# Minibinder against an HdeA/HdeB family protein

## The target and its site

The target is an HdeA/HdeB family protein from Pseudomonadota. The family is best known for small periplasmic chaperones that protect bacteria from acid. The binder is a 64-residue, three-helix minibinder.

Target sequence: MKRIAIASALALVGAVSTAQAATWRFDDAAYVTCREAHAMQPQARIELANFLAEHSARRHGIVIPEDTRGGELGLLVRGGCTLAPDAYLFTVIDRAIIAQQDKLPKR

Starting template: MIEELLEILEELMERIDEDPEAAMEEFERKAERLVSRGGDPEEVEQMAEIFFSVLGKRFSEEFQ

All structures here are computed models, and whether a design binds was likewise estimated by computation from its predicted interface; nothing was measured.

The predicted site on the target combines a greasy, tightly packed patch (Leu75, Leu76, Gly79, Gly80, Leu83) with basic residues (Arg69, Arg78, Arg95, Lys103) and a loop at Ala84 to Ala87. In the starting model, helix 2 of the binder placed Glu21 and Glu28 in salt bridges with target Arg78, and Met24, Phe27 and Val35 on nonpolar ground. Helix 3 supplied Phe51, Phe52, Leu55 and Phe59 for the greasy patch, and Glu45 for Arg95. Each round edited the current template, which changed only when a variant was judged better.

## Helix 3 over the greasy patch and Arg95

Round 1 tested F51Y + F59Y. This variant was less likely to bind, by the model, and the template stayed. Phe51 had rested against target Leu76, Gly79, Gly80 and Leu83. Tyr51 kept those contacts and added hydrogen bonds to the backbone of Leu75, Leu76 and Gly79, while Tyr59 lost the contact Phe59 had made with Leu75. One possible reason is that the added hydroxyls put polarity into a mostly nonpolar area, at a cost the new hydrogen bonds did not repay.

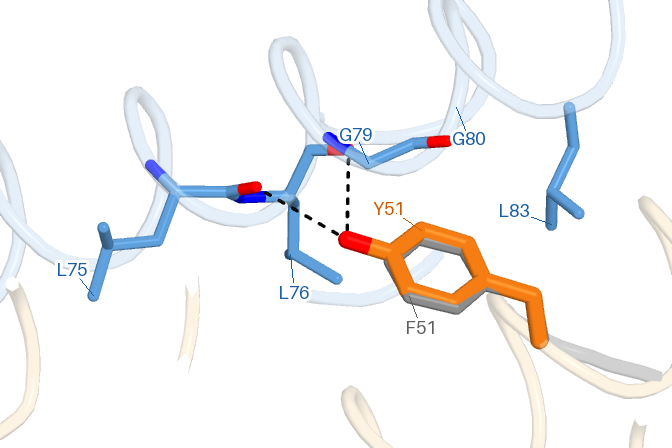
Close-up of F51Y, with the old side chain in gray, the new one in orange and target residues Leu75, Leu76, Gly79, Gly80 and Leu83 in blue. The close-ups each come from a single predicted structure, whose polar contacts are dashed; the text goes by what most predictions agree on, which may be fewer bonds.

Round 2 paired E45I + F52H. The model rated it much less likely to bind, so the template was unchanged. Glu45 had formed a salt bridge with target Arg95, and Phe52 had sat against Leu76, Gly80, Arg95 and Ala96. No reliable placement was predicted for the variant, so its new contacts are unknown. Losing a charge partner for Arg95 and swapping a greasy ring for a more polar one could both have hurt.

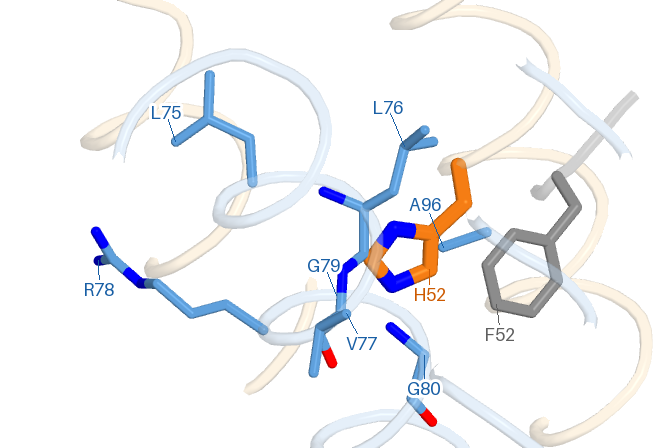
Close-up of F52H, the variant laid onto the earlier design's pose, near target residues Leu76, Gly80 and Ala96.

Round 3 tried P20L + E45W, again much less likely to bind, by the model; the template held. Pro20, at the start of helix 2, had only grazed target Leu75, whereas Glu45 had its salt bridge with Arg95. The variant's placement was again unreliable. Tryptophan cannot replace glutamate's negative charge, which may be part of the reason, but the two edits were not separated.

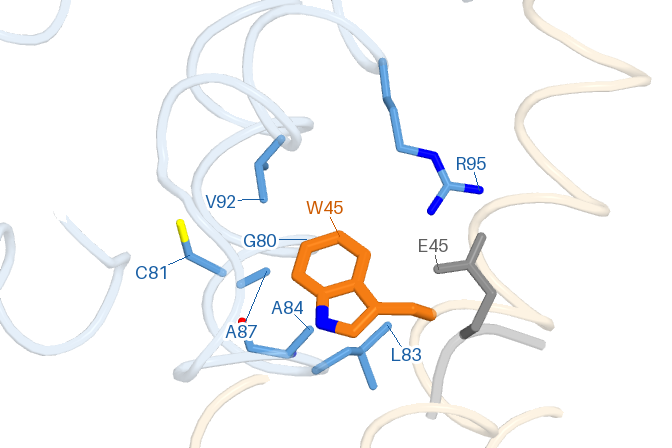
Close-up of E45W, the variant laid onto the earlier design's pose, near target residues Ala84, Ala87 and Arg95.

## Around Arg78, Leu83 and Lys103

Round 4 combined E28Q + M47P, and the result was much less likely to bind, by the model. The template was kept. Glu28 had paired with target Arg78 and touched Thr82; Met47, inside helix 3, had lain near Leu83 with little contact. Glutamine is uncharged, and proline tends to break helices, so either edit could have contributed. The model gave no dependable placement to show which.

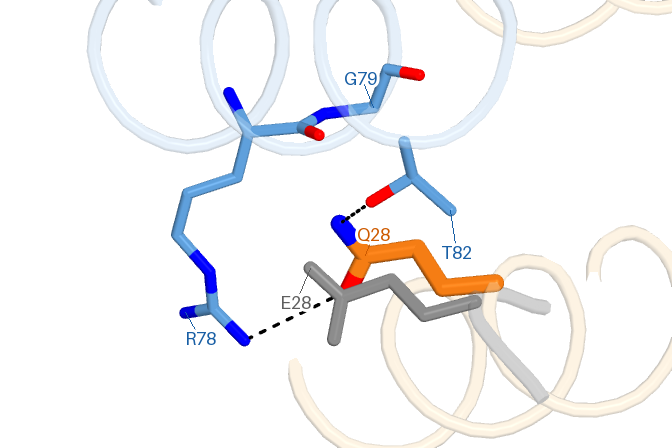
Close-up of E28Q, with target residues Arg78, Gly79 and Thr82.

Round 5 brought L5M + F52W. By the model this was much less likely to bind, and the template did not change. Met5 still touched target Leu83, as Leu5 had. Trp52 kept all of Phe52's contacts and added Val92, but Val44 lost Ala84 and Phe51 lost Gly80. The larger ring may have crowded its neighbors, gaining one contact at the expense of others.

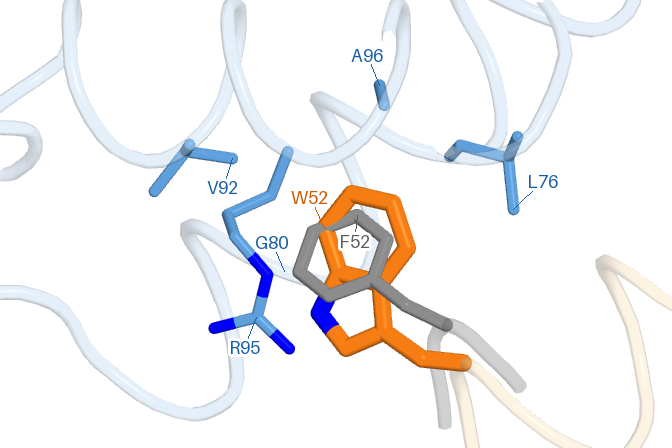
Close-up of F52W, with target residues Leu76, Gly80, Val92, Arg95 and Ala96.

Round 6 joined M24S + F63Q, which the model scored as much less likely to bind; the template remained. Met24 had covered target Leu75 and the side of Arg78 from helix 2, while Phe63, near the binder's C-terminal end, had leaned on Lys103. Both edits replaced a nonpolar side chain with a polar one, a plausible reason for the drop. No trustworthy new contacts were predicted.

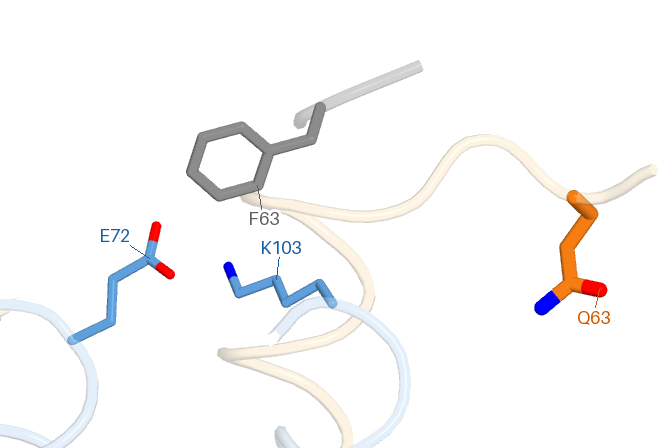
Close-up of F63Q, the variant laid onto the earlier design's pose, near target residues Glu72 and Lys103.

Round 7 made a single edit, A31L. It was less likely to bind, by the model, and was not carried forward. Ala31, on helix 2, had only brushed target Thr82 and Leu83; Leu31 pressed against both, and Met47 gained Leu83. In exchange, Leu5 lost Leu83 and Val44 lost Ala84. The extra bulk probably displaced contacts that were already in place.

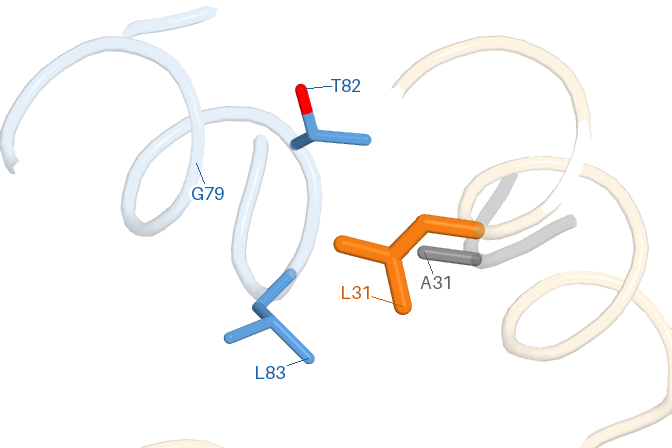
Close-up of A31L, with target residues Gly79, Thr82 and Leu83.

## The Ala84 edge and the middle of helix 3

Round 8 introduced V44Q + A48S. This pair was more likely to bind, by the model, and became the new template. Val44 had touched target Ala84, but Gln44 held no lasting contact. Ser48, like Ala48, made only glancing contact, and Val35 gained Pro85. These changes do not really explain the gain. Polar side chains may suit this edge better, though the edits were never tested apart.

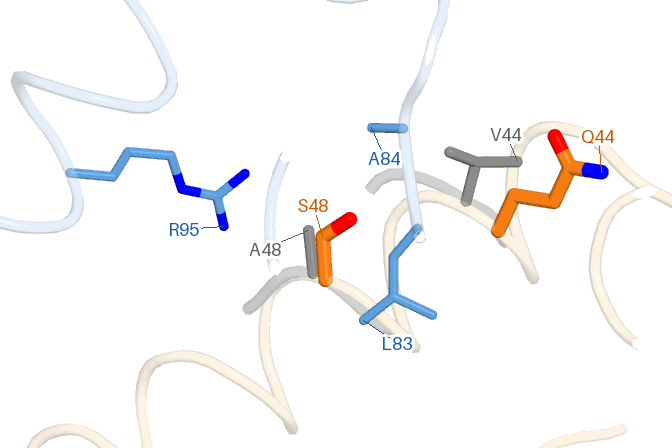
Close-up of A48S and V44Q, with target residues Leu83, Ala84 and Arg95.

Round 9 tested I16M on helix 1. It came out about as likely to bind as the template, by the model, and was not adopted. Ile16 had barely reached target Leu75, while the longer, more flexible Met16 rested on it. That one added nonpolar contact apparently counted for little.

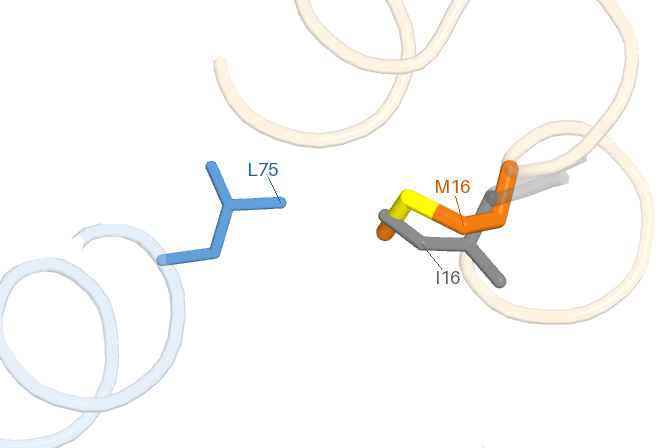
Close-up of I16M, with target residue Leu75.

Round 10 changed neighboring aromatics with F51E + F52Y. By the model the variant was much less likely to bind, so the template stood. Phe51 had been set among target Leu76, Gly79, Gly80 and Leu83, and Phe52 among Leu76, Gly80, Arg95 and Ala96. No firm placement was predicted afterward. A negative charge at position 51 would fit this nonpolar area poorly, which is a likely contributor.

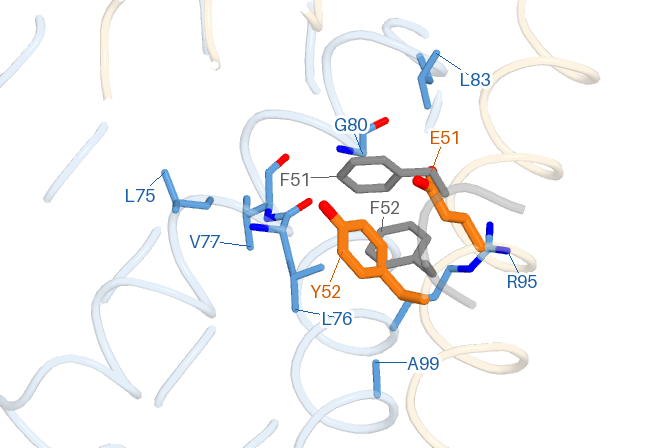
Close-up of F51E and F52Y, the variant laid onto the earlier design's pose, near target residues Leu76, Gly80, Leu83 and Arg95.

Round 11 tried F52I alone. It was more likely to bind, by the model, and replaced the template. Ile52 touched only target Gly80 and Arg95, giving up Phe52's contacts with Leu76 and Ala96, and Phe51 lost Gly80. Around it, however, Ala31 and Met47 gained Leu83, and Gln44 gained Ala84. A smaller side chain that is still nonpolar may have let the neighbors settle closer.

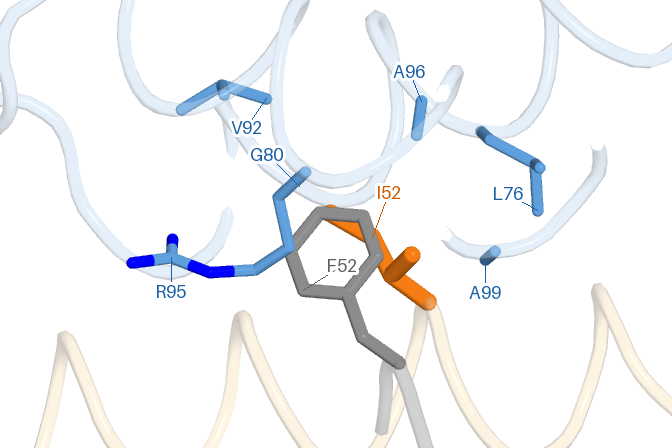
Close-up of F52I, with target residues Leu76, Gly80, Val92, Arg95, Ala96 and Ala99.

## The rim and the end of helix 3

Round 12 reversed a charge with E32R. The model called it roughly even with the template, which was retained. Both Glu32 and Arg32 only skimmed target Thr82, which fits the small effect. Scattered gains elsewhere, including a hydrogen bond from Ser60 to Gln100, did not shift the prediction.

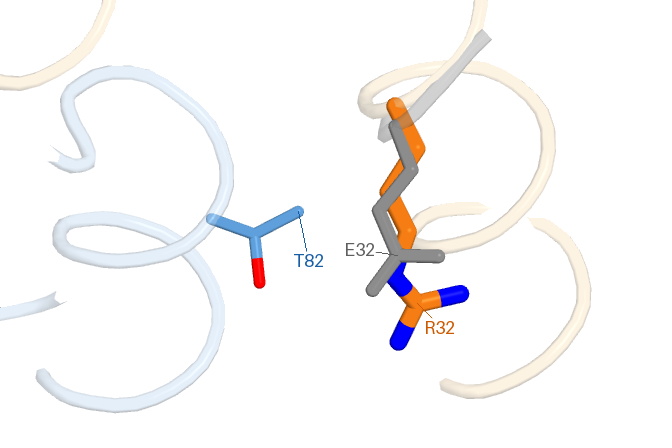
Close-up of E32R, with target residue Thr82.

Round 13 tested F63Y, and binding was predicted to be about as likely as before; the template was not replaced. Phe63 had rested against target Arg69 and Lys103, whereas Tyr63 kept no steady contact. Losing both without a clear penalty suggests that this end of the binder contributed little.

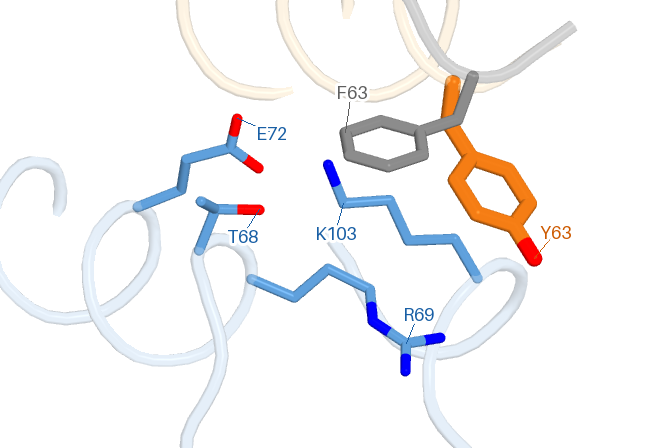
Close-up of F63Y, with target residues Thr68, Arg69, Glu72 and Lys103.

Round 14 put a ring into helix 3 with L55Y. This was less likely to bind, by the model, and the template was kept. Leu55 and Tyr55 both touched target Leu76, so the listed contacts do not account for the loss. Tyrosine's greater size and its hydroxyl may simply suit the spot less well.

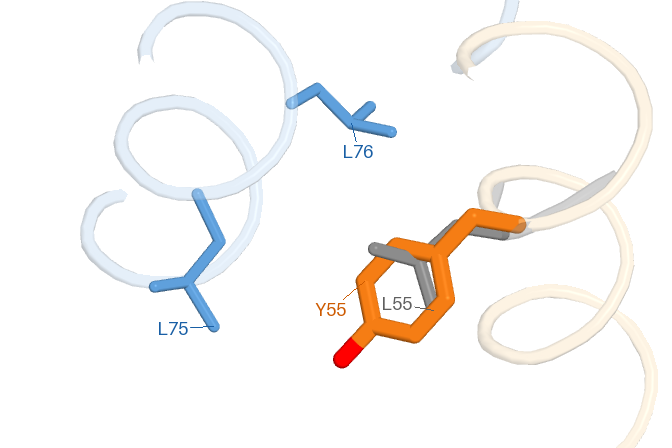
Close-up of L55Y, with target residues Leu75 and Leu76.

Round 15 tested R58K, which was neither more nor less likely to bind, by the model, and the template stayed. Neither Arg58 nor Lys58 had a steady target contact, and the positive charge was preserved, so a flat result is unsurprising.

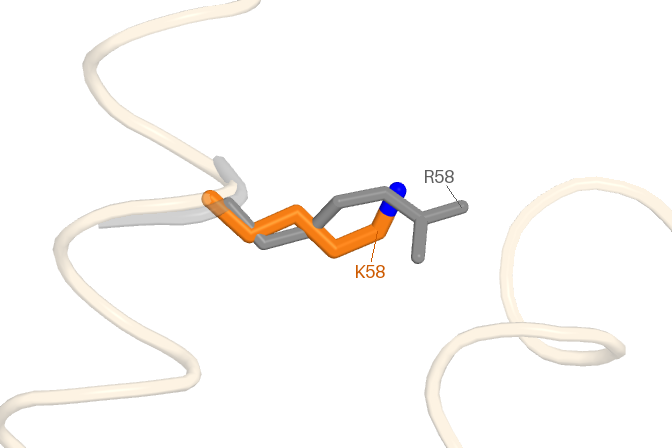
Close-up of R58K, where no target residue is close enough to be drawn.

## Gly80, Leu83 and the C-terminal tail

Round 16 combined D17N + S48Q. By the model it was on a par with the template, which was not changed. Asp17 had come only slightly near target Lys2, and Asn17 lost even that. In the current template, Ser48 made a hydrogen bond to the backbone of Gly80; Gln48 kept it, added one to Arg95 and touched Ala84. Ile52 lost Gly80, which may have offset those gains.

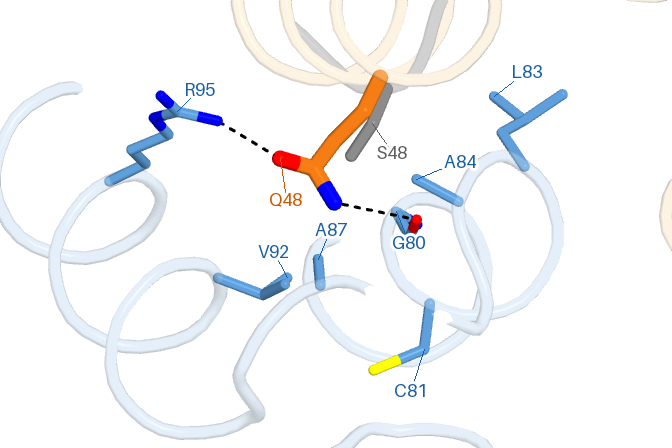
Close-up of S48Q, with target residues Gly80, Ala84 and Arg95 among those drawn.

Round 17 tested A31L + F63S. It was much less likely to bind, by the model, and was set aside. Leu31 added target Thr82 to Ala31's contact with Leu83, while Ser63 barely met Lys103. Elsewhere, Phe27 lost Leu83, Glu28 lost Thr82 and Glu49 lost its salt bridge with Arg95. Crowding by the larger Leu31 is a reasonable guess, as in round 7.

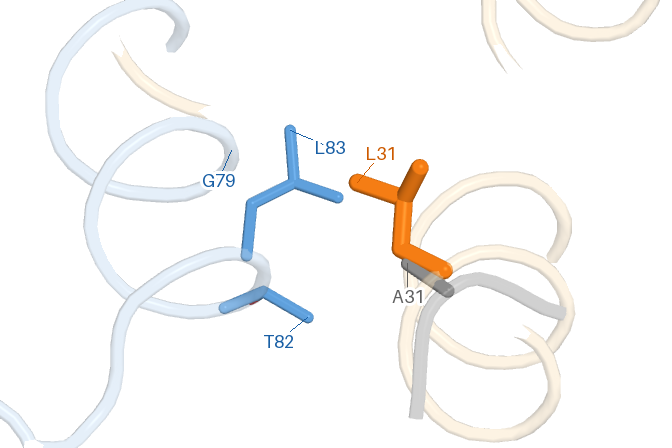
Close-up of A31L, with target residues Gly79, Thr82 and Leu83.

Round 18 tested F63S alone. The model found it about as likely to bind as the template, which remained in place. Ser63 lost Phe63's contacts with target Arg69 and Lys103, while Ile52 gained Ala96. Since this edit alone was neutral, most of round 17's loss probably came from A31L, or from the two acting together.

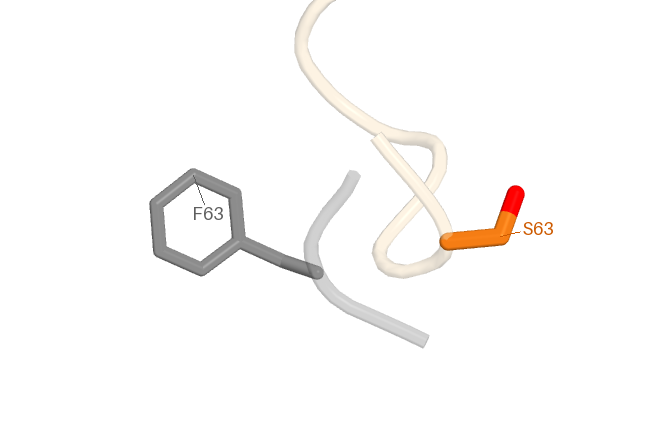
Close-up of F63S, the old binder laid onto the new pose, where no target residue is close enough to be drawn.

## The final design

The best design was the template from round 11, carrying V44Q + A48S + F52I. It was much more likely to bind than the starting design, by the model.

Final sequence: MIEELLEILEELMERIDEDPEAAMEEFERKAERLVSRGGDPEEQEQMSEIFISVLGKRFSEEFQ

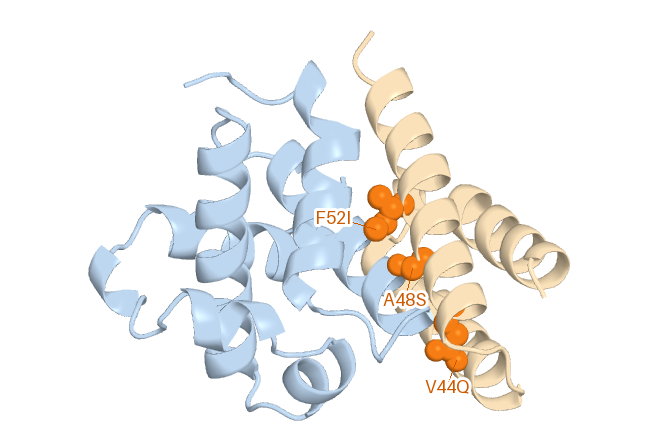
The whole final complex, with the target in pale blue, the binder in pale orange and the side chains that differ from the start as orange spheres.

## What this target wants from a binder

The predictions favor a nonpolar core on helix 3. Position 51 did best as phenylalanine, although both replacements came with partner edits. Position 55 favored leucine over tyrosine. Position 52 favored isoleucine over phenylalanine, and the histidine, tryptophan and tyrosine variants all fared badly in pairs, so a modest, nonpolar side chain looks safest there.

Acidic side chains suit the target's arginines. Glu21 and Glu28 faced Arg78, and Glu45 and Glu49 faced Arg95. Pairs that removed the charge at 28 or 45 were predicted to be much worse, though never tested singly; 21 and 49 were not varied. On helix 2, Met24 is probably worth keeping nonpolar, and Ala31 should stay small, since leucine hurt both alone and in a pair.

Polar side chains are tolerated at 44 and 48, and may help there. Positions 16, 32, 58 and 63 offered little leverage in the single edits tried. The main things to avoid are extra bulk where helix 2 meets Leu83, charge or added polarity in the greasy patch, and judging an edit by its number of contacts alone.